# Side-chain substitutions in a nanobody designed against PqqD

Target, coenzyme PQQ synthesis protein D (PqqD) from Leucobacter exalbidus: MMWRRAEVASVESLERAAVMPLSGDLSHPPLVLERQAAAVWHVLRTEPRAEADIVADVAQLYGVDSALIAEDVRAFLAELAQQGLALVE

Starting nanobody: EVQLVESGGGLVQAGGSLRLSCVASGIEDSLKFMAWYRQPPGNERDWVATIFGDNISYADSVKGRFTVSRDNAKNTLYLQMNSLEPEDTATYYCWDIESDIWGQGTLVTVSS

In silico complex, binder last:
């Protein structure tokens, strides 16, 4: 699966991001991402990236085996997509 | 250091209006990423409204009744609350999203 950022407004730092979609249903608070969730967001780009590459980058940041976090990263990517913050292609 | 102080809360009858203020200090440049939350007695904090850059958004329960604005010269965020209902009774907090700092809150009580 290939994942990319949707069009968003954001305020980001190393371990935290607050993100909102620029269109769609805006009657929700900004999504606040911390620690591992922020790391997943940080490695997403506006260009599509393979899920395996996203997992590898996050795993490298935390010094862990990709296999240990792959399912959690995918679940979080799916949640971002449900919130309109990421797109799957 | 960011500090936020809310004011303007009080007792108001249903159907009435209040304007809350959130005075900010230590914010470098503007009230670009701010939110209002409220905590009804005995409940968790609920989102009310957000300014996020040029975007303003509201919870469905307050849409059309509440308006967020800001006065950058005074470093003040406002929440204009009209057509108040008893369900709006809560402590209202402003939140600086970028710094993750909350104010101390101001109590709004809406009586029947």
């Amino acid at each position: 699966m290939m994942w990319r950022r949707a069009e968003v407004a954001s305020v980001e730092s190393l371990e935290r991001a607050a993100v909102m979609p620029l269109s769609g249903d805006l009657s929700h608070p900004p999504l606040v991402l911390e620690r591992q969730a922020a790391a997943v967001w940080h490695v997403l780009r506006t260009e599509p990236r393979a899920e395996a590459d996203i997992v590898a980058d996050v795993a490298q940041l935390y010094g862990v085996d990709s296999a240990l976090i792959a399912e959690d990263v995918r679940a979080f990517l799916a949640e971002l997509a449900q919130q309109g913050l990421a797109l799957v292609e | 250091e960011v500090q936020l102080v809310e004011s303007g809360g009080g007792l108001v009858q249903a159907g009435g209006s209040l304007r809350l203020s959130c005075v900010a200090s230590g914010i470098e440049d503007s009230l670009k990423f701010m939110a209002w939350y409220r905590q009804p007695p005995g409940n968790e904090r609920d989102w009310v409204a957000t300014i996020f850059g040029d975007n303003i958004s509201y919870a469905d329960s307050v849409k059309g009744r509440f308006t967020v604005s800001r006065d950058n010269a005074k470093n003040t965020l406002y929440l204009q609350m009209n057509s108040l209902e008893p369900e709006d009774t809560a402590t209202y907090y402003c939140w600086d999203i970028e710094s993750d700092i909350w104010g101390q809150g101001t109590l709004v009580t809406v009586s029947s």

The site comprised target strand residues A9–S13, R16–M20, L31 and V32, and loop residues L22 and L26–P30. Numbering is sequential along each chain, not by an antibody scheme. Nothing was measured experimentally; all structures and binding effects are computational predictions. Each variant was compared with its parent, the best design up to that point.

## 1. Positions 52, 98 and 100

Introduced into the starting design, F to V at position 52, E to Y at 98 and D to Q at 100 produced a large predicted loss in binding. No reliable complex was obtained. In the parent, binder F52 (CDR2) covered target A9–V11, A18, M20 and P30, while in CDR3, E98 touched target V11 and D100 formed a salt bridge with target R16. Lost aromatic surface, added bulk or lost charge could each have contributed.

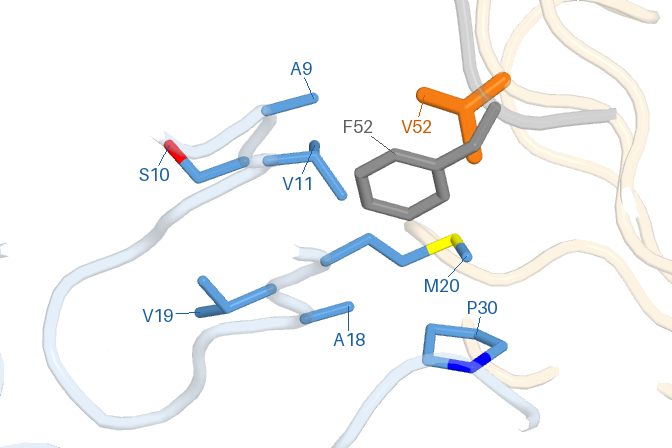
F to V at position 52, overlaid on the parent's pose near target A9–V11, A18–M20 and P30, with the old side chain gray, the new one orange and target residues blue. Only one of the repeated predictions is pictured each time, with dashes for its possible hydrogen bonds; some don't hold up in repeat predictions, and the text doesn't count them.

## 2. Positions 33 and 100

Within the binder, changing F to Q at position 33 and D to L at 100 sharply decreased predicted affinity. The variant could not be placed confidently. Binder F33 (CDR1) had rested on target V11, a nonpolar partner that probably suited glutamine less. Leucine removed a like-charge approach to target E34, but also the charge that paired with R16.

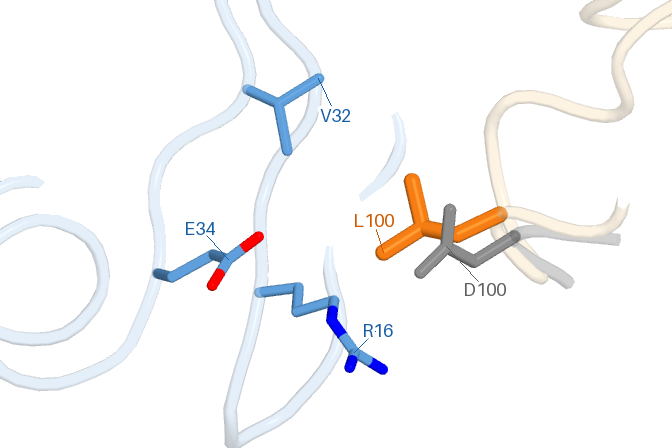
D to L at position 100, with target R16, V32 and E34.

## 3. Positions 29 and 57

Together, D to L at position 29 and S to A at 57 pushed predicted binding upward, and both were carried forward. Binder position 29 (CDR1) made no consistent contact in either form. S57 (CDR2) had packed against target L26, whereas A57 only grazed L26 and M20. Binder F33 gained target A18, V19 and M20, while F52 released A18, M20 and P30. This redistribution may have helped, but the contacts at the substituted positions did not explain the gain.

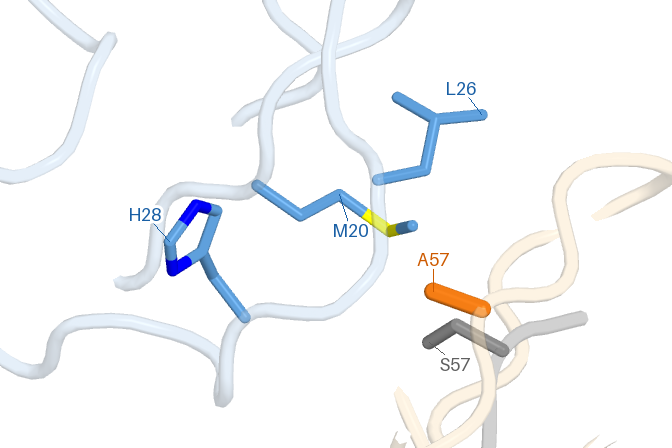
S to A at position 57, with target M20, L26 and H28.

## 4. Positions 33, 97 and 98

Introduced into the parent, F to I at position 33, I to V at 97 and E to L at 98 produced a large predicted gain in binding, and this variant became the parent. Binder E98 had touched only target V11; L98 lay against V11–S13 and R16–A18 and added a backbone hydrogen bond to R16. Binder I33 kept target V11, A18 and V19 but gave up M20 and P30. V97 retained its backbone bond to target R16 and its contact with P30, and added A18.

Compact aliphatic side chains appeared to fit these strands well, and removing a negative charge near target E12 may also have helped. The individual contributions were not separated.

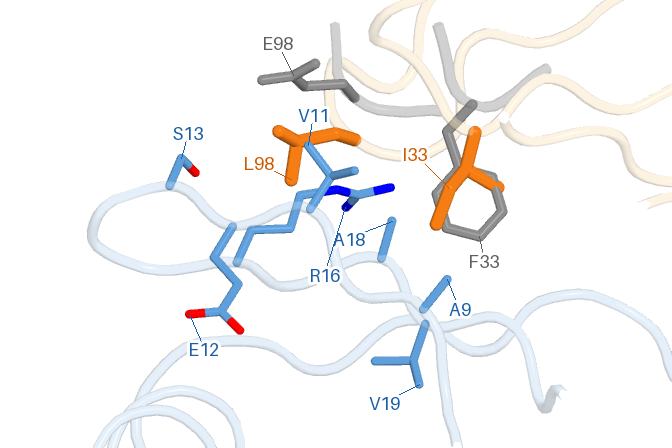
F to I at position 33 and E to L at 98, with target A9, V11–S13, R16, A18 and V19.

## 5. Position 50

Within the binder, the change from T to L at position 50 greatly decreased predicted affinity. Binder T50 (CDR2) had sat against target M20 and P30, and no dependable pose remained with leucine. Although both neighbours are nonpolar, the space probably could not accept a longer side chain, or the threonine hydroxyl had a structural role.

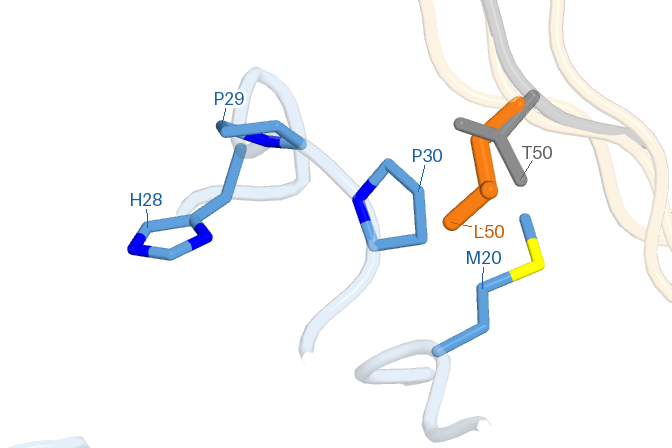
T to L at position 50, overlaid on the parent's pose near target M20 and H28–P30.

## 6. Positions 97 and 98

Substituting V to W at position 97 and L to W at 98 drove predicted binding far downward. The model found no convincing arrangement. Both parent residues had hydrogen-bonded through their backbones to target R16 and packed against A18. Such bonds require close approach, which adjacent indole rings may have prevented.

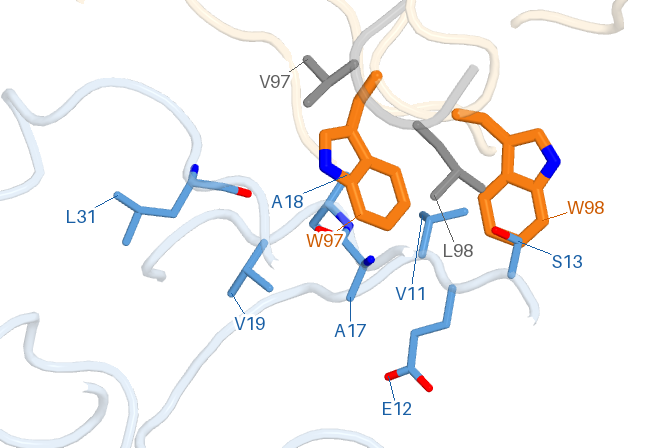
V to W at position 97 and L to W at 98, overlaid on the parent's pose near target V11–S13, A17–V19 and L31.

## 7. Positions 33 and 50

Introduced into the parent, I to L at position 33 and T to I at 50 produced a large predicted loss in binding. The pose became uncertain. Binder I33 had contacted target V11, A18 and V19, and T50 the adjoining M20 and P30. Leucine moved the branch point at 33, while isoleucine enlarged position 50 and removed its hydroxyl; either could have spoiled a close fit.

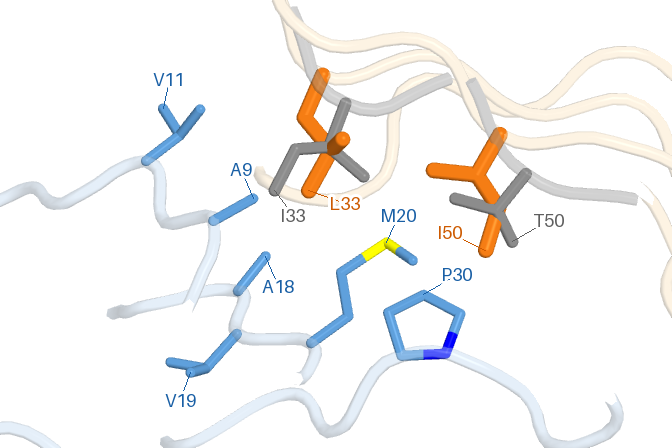
I to L at position 33 and T to I at 50, with target A9, V11, A18–M20 and P30.

## 8. Positions 50 and 98

Within the binder, changing T to K at position 50 and L to F at 98 markedly decreased predicted affinity. No trustworthy complex emerged. Lysine brought length and charge to the position facing nonpolar target M20 and P30. Phenylalanine put a rigid ring where leucine had fitted between target V11–S13 and R16–A18. Both were plausible mismatches.

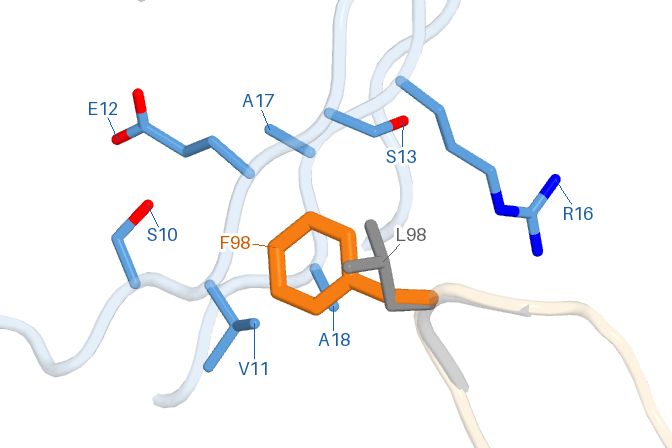
L to F at position 98, overlaid on the parent's pose near target S10–S13 and R16–A18.

## 9. Position 33

On its own, I to T at position 33 pushed predicted binding steeply downward. The variant had no well-supported pose. Threonine shares the β-branching of isoleucine but is smaller and polar, so branching alone was evidently insufficient. Target V11, A18 and V19 probably needed more nonpolar surface against them.

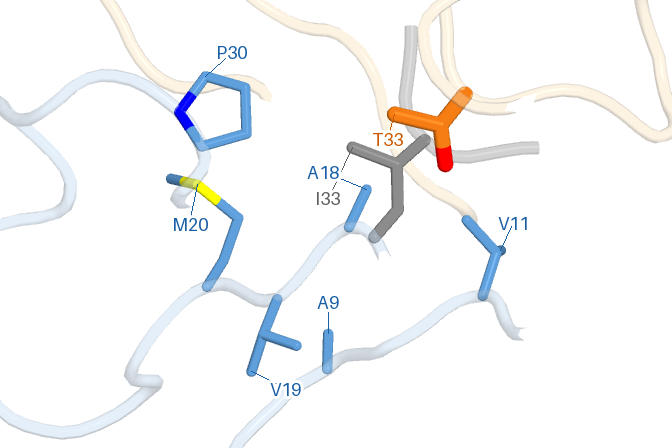
I to T at position 33, with target A9, V11, A18–M20 and P30.

## 10. Positions 31 and 50

Introduced into the parent, L to F at position 31 and T to Y at 50 produced a large predicted loss in binding. Placement on the target was unreliable. Binder L31 (CDR1) had only brushed target V11, whereas T50 packed against M20 and P30. Crowding at 50 would agree with variant 5, although an effect of F31 could not be excluded.

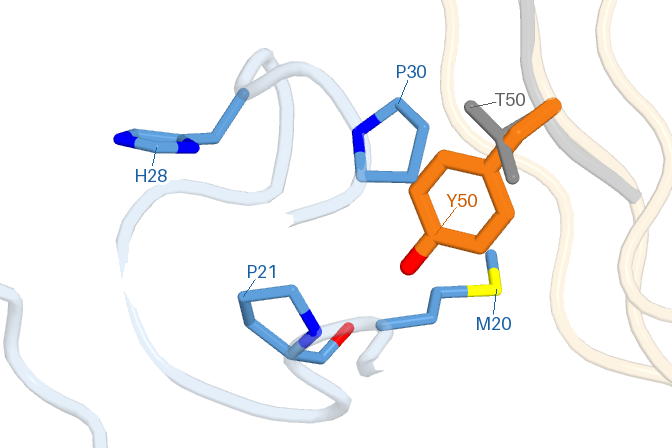
T to Y at position 50, overlaid on the parent's pose near target M20, P21, H28 and P30.

## 11. Position 32

Within the binder, the change from K to Y at position 32 increased predicted affinity, and it was retained. Binder K32 (CDR1) had made no lasting target contact, whereas Y32 packed against target V11. The added contact, the removal of a flexible charged side chain, or both may have accounted for the gain.

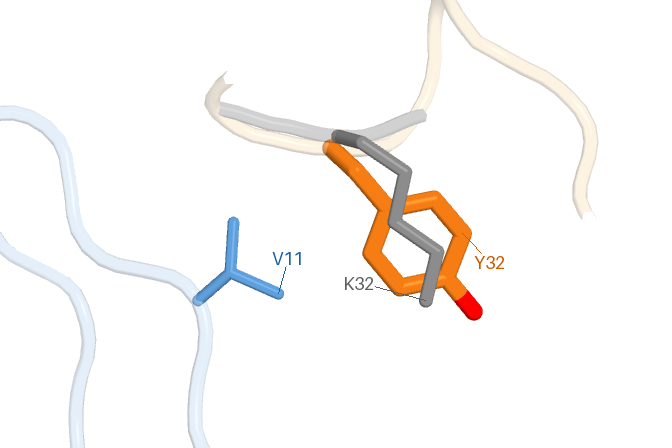
K to Y at position 32, with target V11.

## 12. Positions 33 and 98

Combining I to W at position 33 with L to A at 98 sent predicted binding far downward. No confident model of the complex resulted. Tryptophan may have overfilled the space that binder I33 occupied beside target S10, V11, A18 and V19. Alanine was probably too short to reproduce the packing of L98 along target V11–S13 and R16–A18.

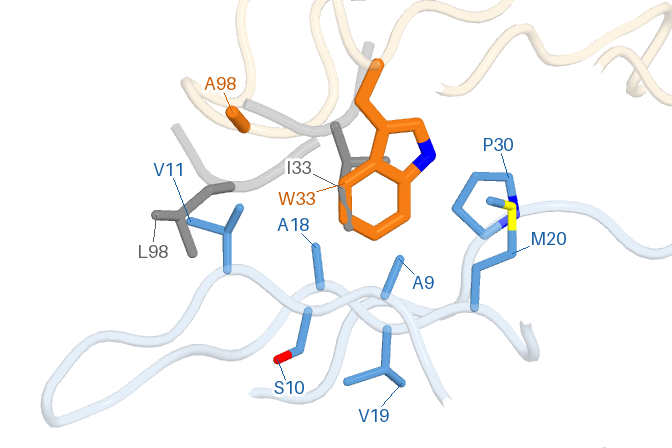
I to W at position 33 and L to A at 98, with target A9–V11, A18–M20 and P30.

## 13. Position 52

Introduced into the parent, F to P at position 52 produced a large predicted loss in binding. Binder F52 had covered target A9 and V11, whereas P52 touched M20 instead. Binder N55 lost target M20 and L22, and Y58 lost its backbone bond to S27. New contacts from binder I33, A57 and K63 to target A9, L26 and S27, respectively, did not compensate. Proline probably distorted CDR2 as well as removing the aromatic surface.

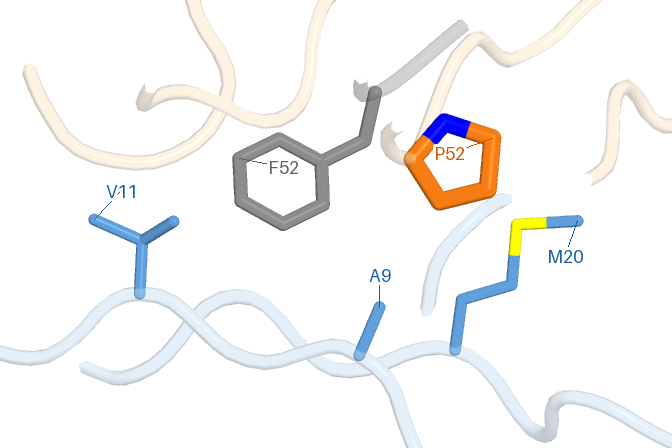
F to P at position 52, with target A9, V11 and M20.

## 14. Positions 32 and 33

Within the binder, changing Y to F at position 32 and I to L at 33 strongly decreased predicted affinity. The binding pose was unresolved. Both parent residues had touched target V11, with I33 also reaching S10, A18 and V19. Phenylalanine preserved the ring at 32, and L33 had also featured in variant 7, so the altered shape at 33 was the likelier, though unproven, cause.

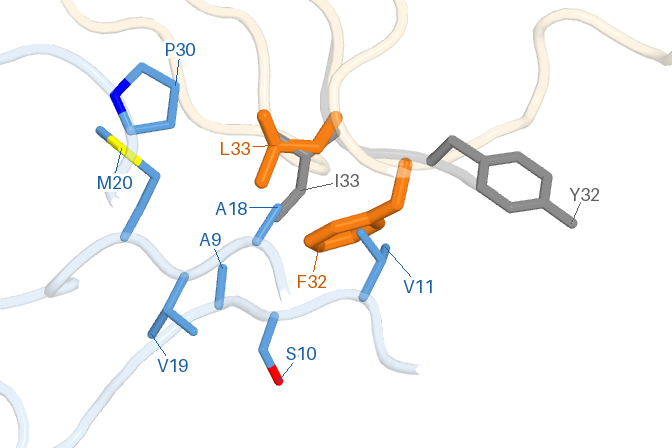
Y to F at position 32 and I to L at 33, with target A9–V11, A18–M20 and P30.

## 15. Positions 32, 33 and 98

Together, Y to R at position 32, I to F at 33 and L to E at 98 pushed predicted binding downward. Binder R32 made no stable contact, and F33 exchanged target S10 and V11 for M20 and P30. E98 kept the backbone bond to target R16 but packed only against V11, and V97 lost A18 and P30. Since that bond survived, reduced side-chain packing was a plausible cause.

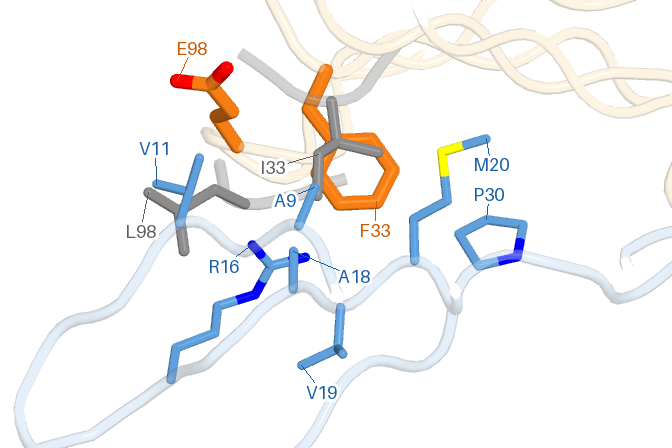
I to F at position 33 and L to E at 98, with target A9, V11, R16, A18–M20 and P30.

## 16. Position 32

Introduced into the parent, Y to N at position 32 produced essentially no net change in predicted binding, and tyrosine was kept. Binder N32 only skimmed target V11, L98 lost target A18, and D60 lost its backbone bond to S27. The ring was thus apparently dispensable, suggesting that variant 11 had benefited at least partly from removing lysine.

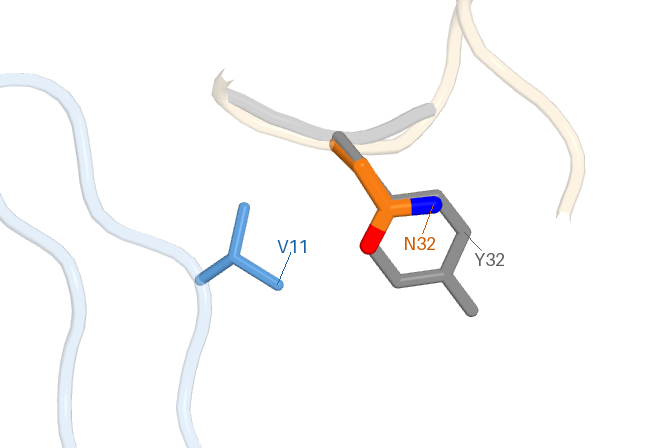
Y to N at position 32, with target V11.

## 17. Position 98

Within the binder, the change from L to M at position 98 decreased predicted affinity. M98 preserved the backbone bond to target R16 and most of the packing, but lost A17. At target S27, a hydrogen bond from binder K63 replaced the backbone bond from D60. Flexible, unbranched methionine may have filled the site less snugly than leucine.

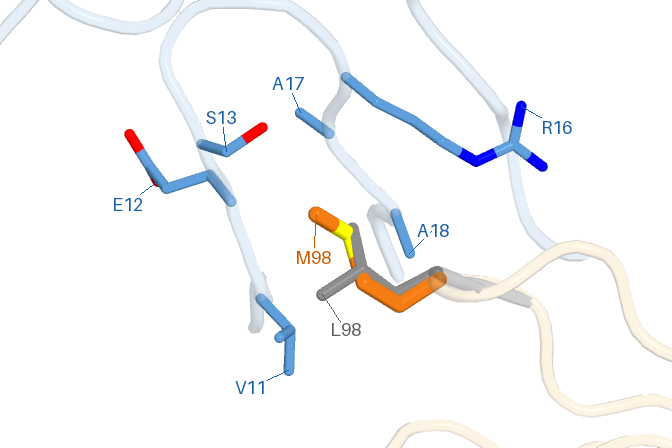
L to M at position 98, with target V11–S13 and R16–A18.

## 18. Positions 32, 33 and 98

Substituting Y to V at position 32, I to Y at 33 and L to I at 98 moved predicted binding sharply downward. Binder V32 lost contact with the target, and I98 no longer reached target A18. Y33 left target S10, extended to M20 and P30, and hydrogen-bonded to the V19 backbone. Meanwhile, binder T50 lost target P30, N55 lost L22, and Y58 lost its bond to S27. The larger ring may have displaced CDR2, at a cost its new contacts did not repay.

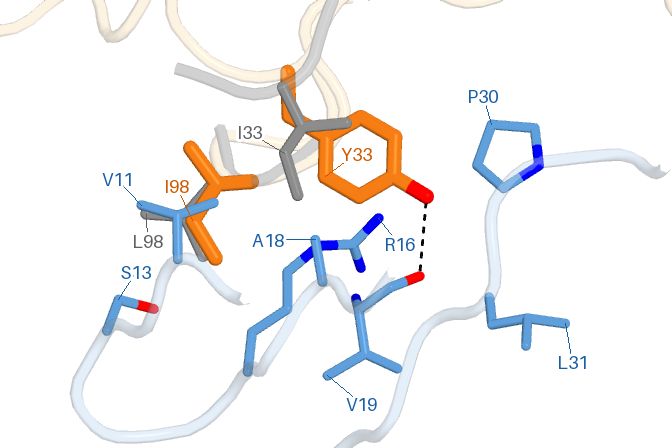
I to Y at position 33 and L to I at 98, with target V11, S13, R16, A18, V19, P30 and L31.

## Best design and preferences of the site

The best design was variant 11: EVQLVESGGGLVQAGGSLRLSCVASGIELSLYIMAWYRQPPGNERDWVATIFGDNIAYADSVKGRFTVSRDNAKNTLYLQMNSLEPEDTATYYCWDVLSDIWGQGTLVTVSS

It carried D to L at position 29, K to Y at 32, F to I at 33, S to A at 57, I to V at 97 and E to L at 98. It was predicted to bind far better than the starting design, with a confidently modelled interface.

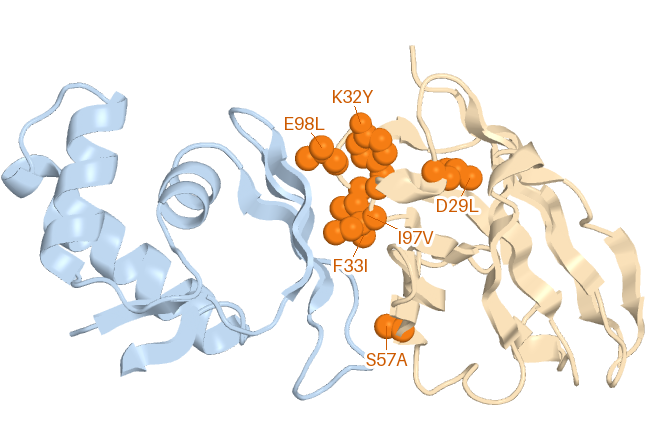
The final complex, with the target pale blue, the binder pale orange and side chains that differ from the start as orange spheres.

The predictions favored closely fitted nonpolar side chains against the target strands. Binder position 33 did best with isoleucine against target V11, A18 and V19, and position 98 with leucine along V11–S13 and R16–A18, beside a compact V97. They also favored keeping the small T50 against target M20 and P30 and the aromatic F52 over A9 and V11. Position 32 accepted tyrosine or asparagine.

Around this core, the preferred design held target R16 through backbone bonds from binder 97 and 98 and a salt bridge from D100, although D100 was never changed alone. Binder W47 packed against target S27–P30, N55 against M20 and L22, and W95 against V32, while Y58 and D60 hydrogen-bonded to S27; these residues were not varied.

Single substitutions argued against leucine at 50, threonine at 33, proline at 52 and methionine at 98. With less certainty, the predictions also disfavored other larger residues at 50, leucine or aromatic rings at 33, large rings at 97 and 98, glutamate or alanine at 98, and positive charge at 32.